Student: The target is a restriction endonuclease type IV Mrr domain-containing protein from Archangiaceae.

Target sequence: MTDEGRSGEYQRRVLALDHSGLLALWGHLRAGVSPPDWPGGVLLEFLILRAFQLEGAEVTWPYRVYQAGVLLEQIDGIIYFDGVSCLVESKDVTRPVDAIAIVKLKSQLLRRPRTTMGAVFNTGRFSATALSLARMLPPPDVFLWEGAEIDFALQGQRLLEGMRRKLRHAVETGFADLNLVEGRNAR

Starting binder: MIDIYIKLNKKEQEEIKEYLEVLEELKKKGIEYVLKKGFQSPESLIIIKILDKIDDNMDTLYEILKQNE

This is the structural model for those sequences.
Amino acid sequence: MTDEGRSGEYQRRVLALDHSGLLALWGHLRAGVSPPDWPGGVLLEFLILRAFQLEGAEVTWPYRVYQAGVLLEQIDGIIYFDGVSCLVESKDVTRPVDAIAIVKLKSQLLRRPRTTMGAVFNTGRFSATALSLARMLPPPDVFLWEGAEIDFALQGQRLLEGMRRKLRHAVETGFADLNLVEGRNAR
Amino acid sequence: MIDIYIKLNKKEQEEIKEYLEVLEELKKKGIEYVLKKGFQSPESLIIIKILDKIDDNMDTLYEILKQNE
């Protein structure tokens, strides 16, 4: 089965789910248990993008860029909300997500209009170097989401609100480092 | 989560750990190059693609090791 055919199958599965169905899948993923019919490591990208879609974002998924018939880029998806475009990458791996995820996404953003931003959704931890690059390497256009933040947002359908908060913080401080859980009671 | 399971003996586990150390060093040097050279250079674009694949392989190898603990 081709990557495109397999992606279409997984896309169809999550399109049948409402919010409570997505929370059930999220619960399995957090418990480290692959649900039936989901290969390990595949669920998160579709879950996140569907959750954005249920909140009202327009979603393009999966997104592949070809040049002269050669696959140039593959991006998990793109979300559109409030006149903003955001490239989405998801990681569900046991090793900490490393700086290359940030560098790759930054490189992809340089080929897009400057109003485009990026986000990495990660059930595990980010390496210290990844956190440092996302915070310190201008422009502040890559937003990192850790498992606790994802859980917080999914439980209350607050993914778009979370993106708006992270963007506002980056505009106001110059750093893309707002953690929604740490800032939850900061009003 | 990766759905590959491969049973390893002790020697094989140690060989994979050593390989991961080499891959980690290569990845660090590649990132240093990209940050120094800039993200738009043709060399950096090639290196980023290579490092992304290396990182994917490291994730798989690490998962295999964790499953054999």

All structures and binding effects here are computed, not measured.

Is the binder worse after L23→A and Y62→W?

Tutor: No, it is predicted to bind about the same, so the start remains the running best. Position 23, in the binder's first helix, makes no lasting target contact either way. In the second helix, W62 lies against target T94 and R95 as tyrosine does, suggesting that either aromatic ring serves.

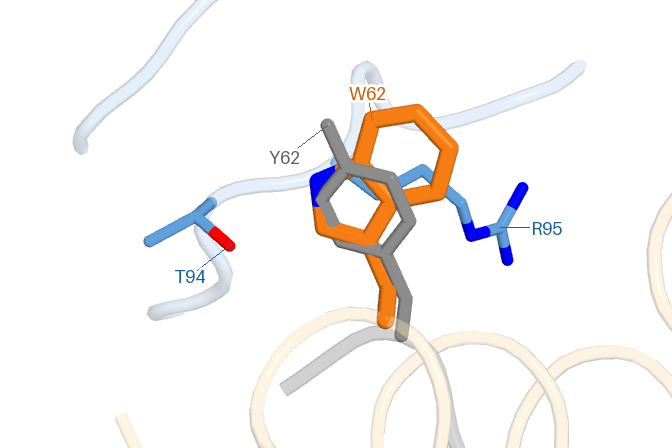
Binder Y62→W beside target T94 and R95, with the old side chain gray, the new one orange and target residues blue. Only one of the repeated predictions is pictured each time, with dashes for its possible hydrogen bonds; only those that persist from model to model count as bonds in the text.

Student: Should the mutant with F39→M, L51→W and Y62→E bind worse than the running best?

Tutor: Yes, far worse by prediction, and it cannot be placed reliably on the target. In the running best, loop residue F39 touches target V103, K106, S107, L110 and L137, while second-helix L51 meets target I100. Removing the rings at 39 and 62 while enlarging 51 may spoil the fit, but the effects cannot be separated.

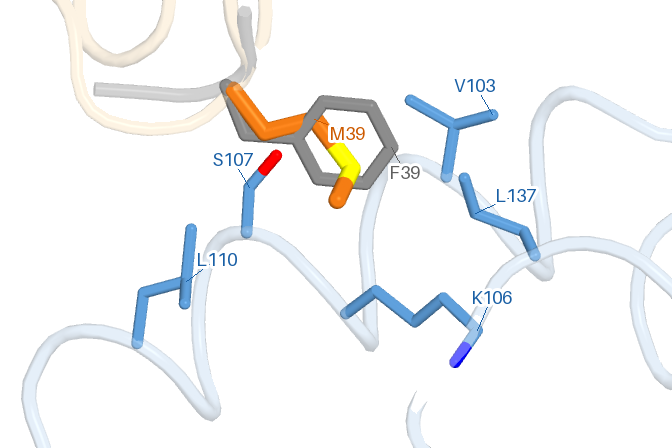
Binder F39→M with target V103, K106, S107, L110 and L137.

Student: Briefly: M1→R with Q40→G, and binding?

Tutor: They improve predicted binding, giving a new running best. At the binder's tip, R1 keeps contact with target G32 and S34, trades G40 for V33, and loses methionine's backbone hydrogen bonds to target G41 and D92. Binder G40 only grazes target L110, where glutamine rests more firmly, but its neighbor F39 gains a backbone hydrogen bond to target S107. Glycine's flexibility may let that loop settle, though either replacement could be responsible.

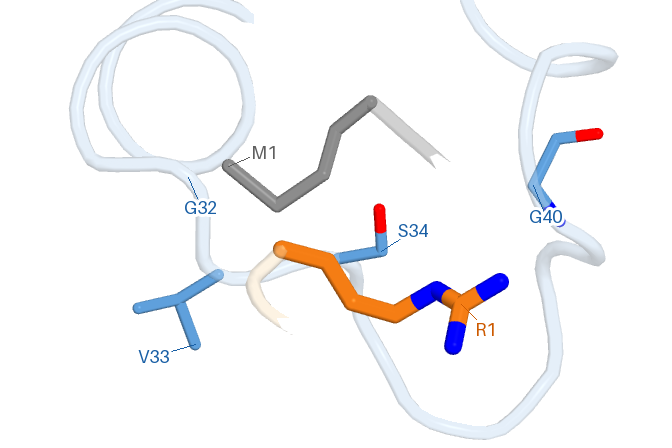
Binder M1→R near target G32, V33, S34 and G40, with the old binder overlaid on the new pose.

Student: Does binding get worse or better with L23→A, K27→I and F39→L?

Tutor: Better, the predictions say, so all three carry forward. A23 still makes no lasting contact. First-helix I27 gives up lysine's salt bridge to target D98 and only brushes target I100. L39 keeps the backbone bond to target S107 but loses the ring's broad packing. Binder I31 gains contact with target I100, yet with so much lost, the contacts do not readily explain the improvement.

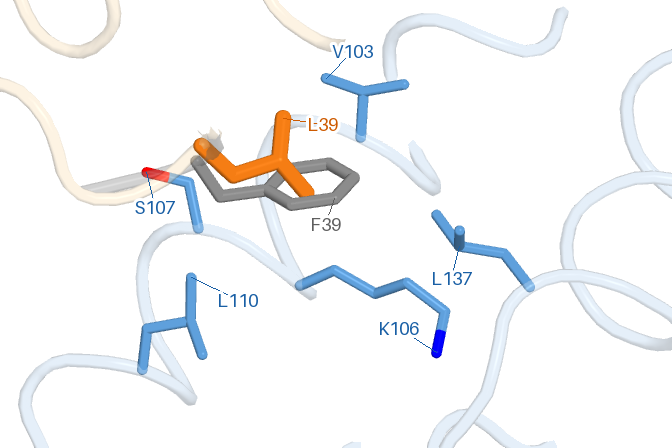
Binder F39→L with target V103, K106, S107, L110 and L137.

Student: Describe the predicted consequence of K49→Q with M58→E.

Tutor: Decline. Both sit in the second helix. K49 skims target L71 and L72, whereas Q49 hydrogen-bonds to L72's backbone. E58 keeps methionine's packing against target R95 and adds a salt bridge. These gains may not repay the cost of pulling polar groups out of water.

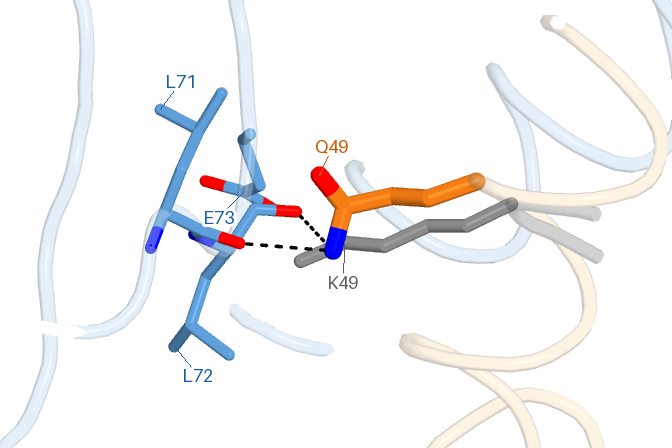
Binder K49→Q beside target L71, L72 and E73.

Student: Is the binder worse than the running best after R1→S and I48→W?

Tutor: Yes, it is expected to bind worse. In the current running best, R1 has backbone bonds to target G41 and D92 and a salt bridge to D92; S1 holds none of these. Second-helix W48 keeps isoleucine's contacts with target V103 and K104, reaches I100 and hydrogen-bonds to S107. However, binder I31 and L51 lose hydrophobic contacts, so the large ring may displace them.

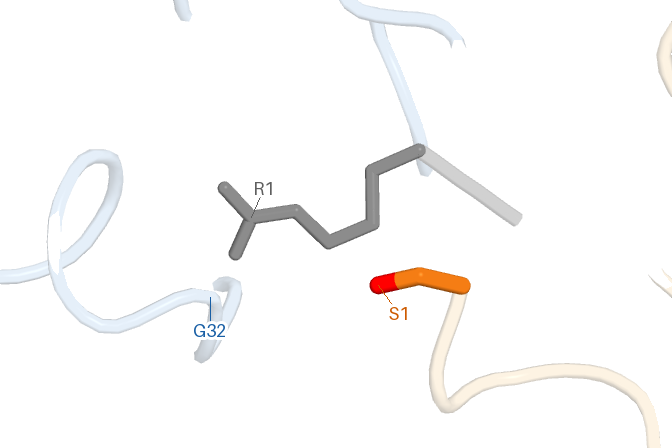
Binder R1→S near target G32, with the old binder overlaid on the new pose.

Student: Should the I48→V, K49→R mutant bind worse than the running best?

Tutor: Yes, the prediction is much worse. The smaller V48 keeps target K104 but exchanges V103 for I100. R49 engages target L71 and E73, hydrogen-bonding to L71's backbone. Meanwhile binder I31, L39 and M58 lose their holds on target V103, S107 and R95, respectively. The binder may be gaining at the edge at the center's expense.

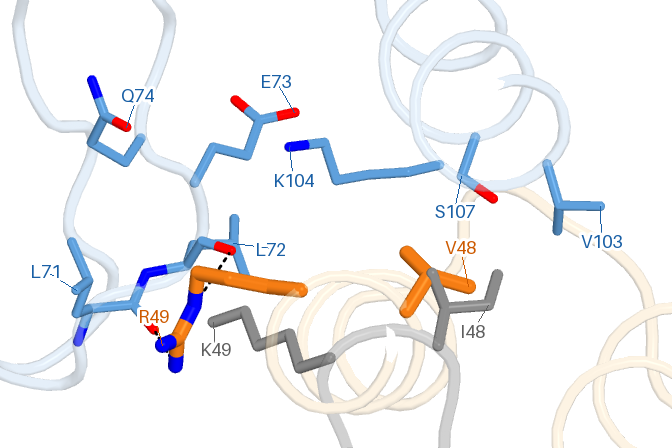
Binder I48→V and K49→R with target L71, E73, V103, K104 and S107.

Student: Briefly: R1→E with D55→E, and binding?

Tutor: They sharply impair predicted binding. E1 loses arginine's bonds to target G41 and D92 and merely skims target W38, P39 and G40; acidic D92 may repel it. Second-helix E55 retains the salt bridge to target R95 and contact with I100, but loses aspartate's backbone hydrogen bond to R95. Length may matter there as well as charge.

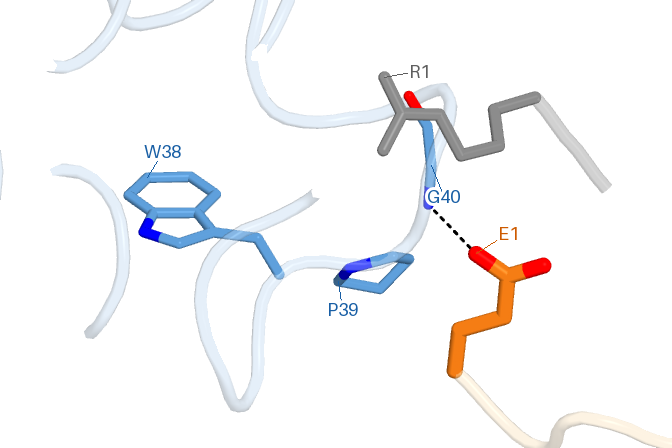
Binder R1→E near target W38, P39 and G40, with the old binder overlaid on the new pose.

Student: Does binding get worse or better with D59→H and Y62→Q?

Tutor: Far worse, by computation, with no dependable pose. In the running best, second-helix D59 touches target V93 and pairs with R95, while Y62 covers target T94 and R95. Removing both the negative charge and the aromatic face probably leaves that arginine poorly held.

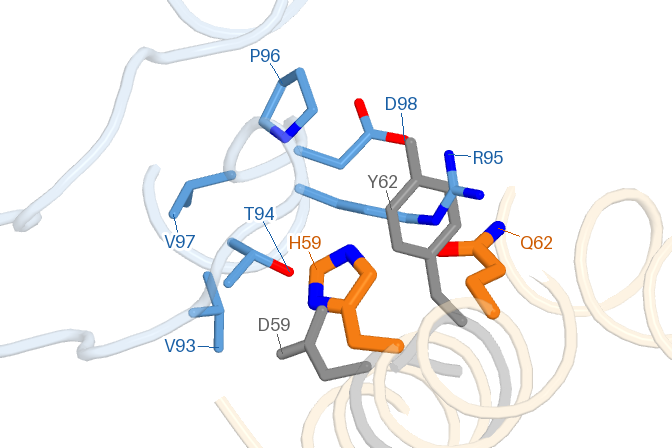
Binder D59→H and Y62→Q near target V93, T94 and R95.

Student: What is predicted for D56→E with D59→L?

Tutor: Decline, and a steep one. The mutant's placement is uncertain, so its contacts are unknown. Second-helix D56 only grazes target K91 beforehand, whereas D59 has a salt bridge to target R95 that leucine cannot make. That loss is a plausible cause, though not an isolated one.

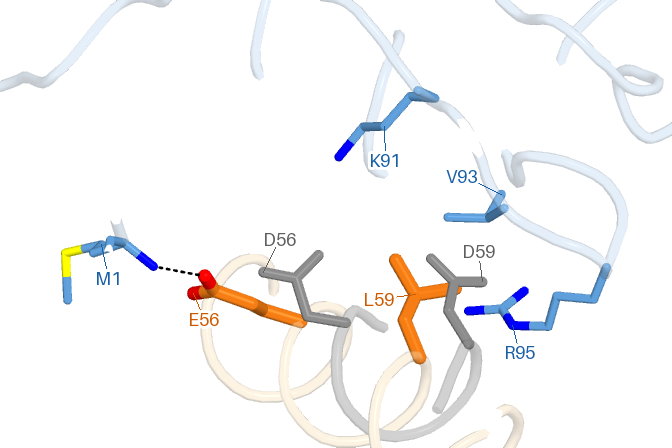
Binder D56→E and D59→L near target K91, V93 and R95.

Student: Is the binder worse after D56→Y and M58→D?

Tutor: Yes, predicted binding is far worse, again without a trustworthy pose. Tyrosine puts bulk in place of an acid near target K91, and aspartate lacks the long nonpolar chain that M58 lays against target R95. Both mutants with an acid at 58 fare poorly, hinting that this position suits packing more than charge.

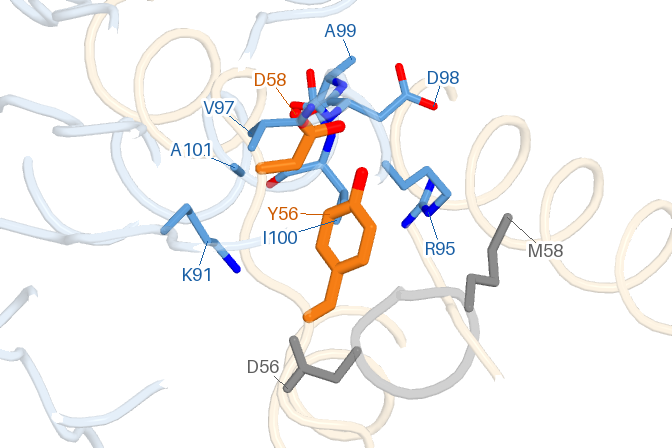
Binder D56→Y and M58→D near target K91 and R95, with the mutant overlaid on the earlier design's pose.

Student: Should the D3→L, L51→W mutant bind worse than the running best?

Tutor: Yes, much worse in the predictions. D3, in the binder's opening loop, hydrogen-bonds to the backbone of target G40; leucine's side chain cannot, and it finds no stable contact. W51 still meets target I100, and binder L39 and K49 even gain contacts. The lost bond or tryptophan's bulk could be responsible.

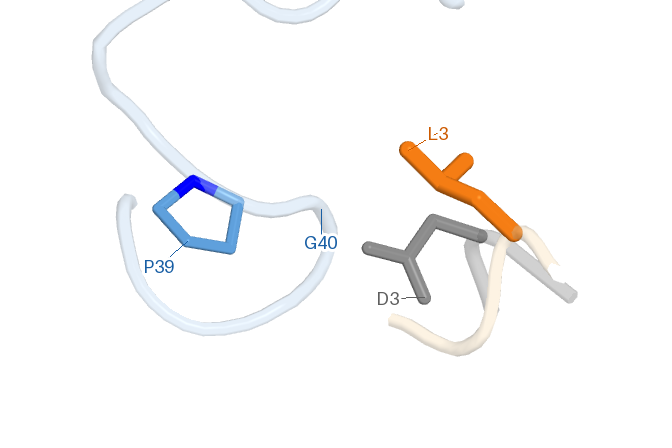
Binder D3→L beside target P39 and G40.

Student: Briefly: V22→I with D55→Q, and binding?

Tutor: They greatly impair computed binding. First-helix position 22 has no lasting target contact in either form. Neutral Q55 stays against target I100 but loses both the salt bridge and the backbone hydrogen bond to target R95. Binder M58 also leaves that arginine, and a new salt bridge to it from binder E24 apparently cannot compensate. D55 is the likelier loss to matter.

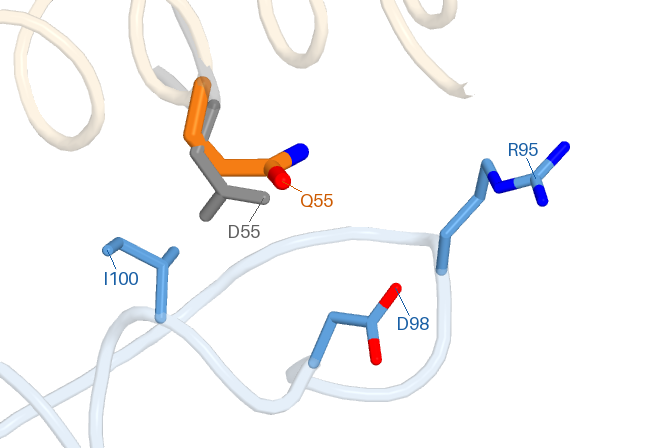
Binder D55→Q with target R95, D98 and I100.

Student: Does binding get worse or better with D52→E, M58→Y and D59→M?

Tutor: It is expected to get far worse. Second-helix E52 preserves the salt bridge to target K104, and Y58 still leans on target R95. M59 touches target V93 and R95 but cannot replace aspartate's salt bridge. Binder D55 also loses its backbone bond to R95, and binder Y62 leaves target T94. A weakened grip around R95 again seems likely.

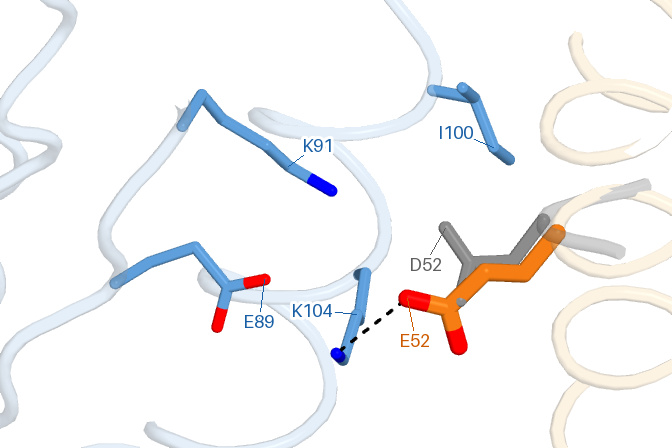
Binder D52→E with target E89, K91, I100 and K104.

Student: Describe the predicted consequence of L45→P with I47→L.

Tutor: Improvement, so this becomes the running best. Both lie early in the second helix. P45 brushes target R111 just as leucine does, and position 47 makes no lasting contact either way. Binder L39 gains packing against target K106 but loses its bond to target S107. Proline may stiffen the helix's start, but the contacts leave the gain unexplained.

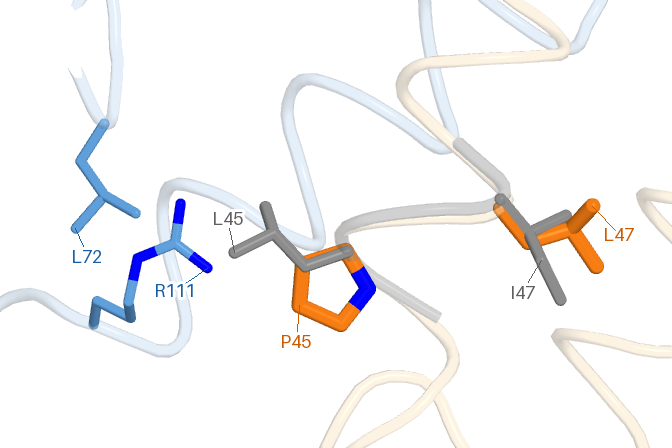
Binder L45→P and I47→L near target L72 and R111.

Student: Which design is best overall?

Tutor: That last mutant, which is predicted to bind far better than the start and has a confidently modelled interface. It carries M1→R, L23→A, K27→I, F39→L, Q40→G, L45→P and I47→L.

Final binder: RIDIYIKLNKKEQEEIKEYLEVAEELIKKGIEYVLKKGLGSPESPILIKILDKIDDNMDTLYEILKQNE

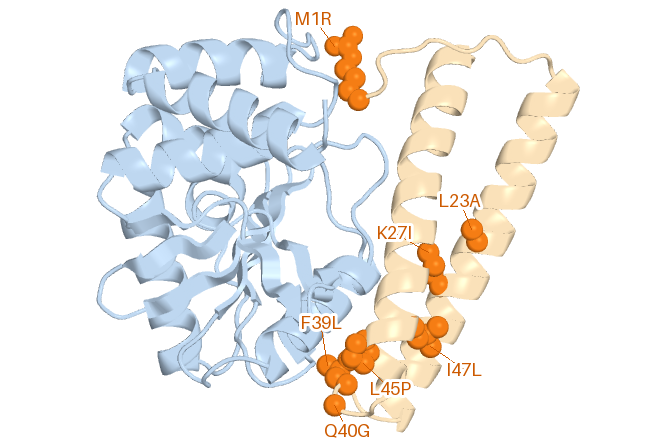
The final complex, with the target pale blue, the binder pale orange and side chains that differ from the start as orange spheres.

Student: What does this target want from a binder?

Tutor: The predictions favor surrounding target R95 with short acids at binder 55 and 59, methionine at 58 and an aromatic ring at 62. Binder D52 and D56 pair with target K104 and K91, and binder E63 hydrogen-bonds to target T94. Medium-sized hydrophobic residues at binder 31, 48 and 51 cover target A99, I100 and V103.

The predicted gains come from leaving that core intact while changing its surroundings, including arginine at 1, leucine and glycine at 39 and 40, and proline at 45. The predictions disfavor mutants that replace binder D3, D55 or D59, put an acid at 1 or 58, resize I48, or place tryptophan at 51. Since every mutant combines replacements, each single-position preference remains an inference.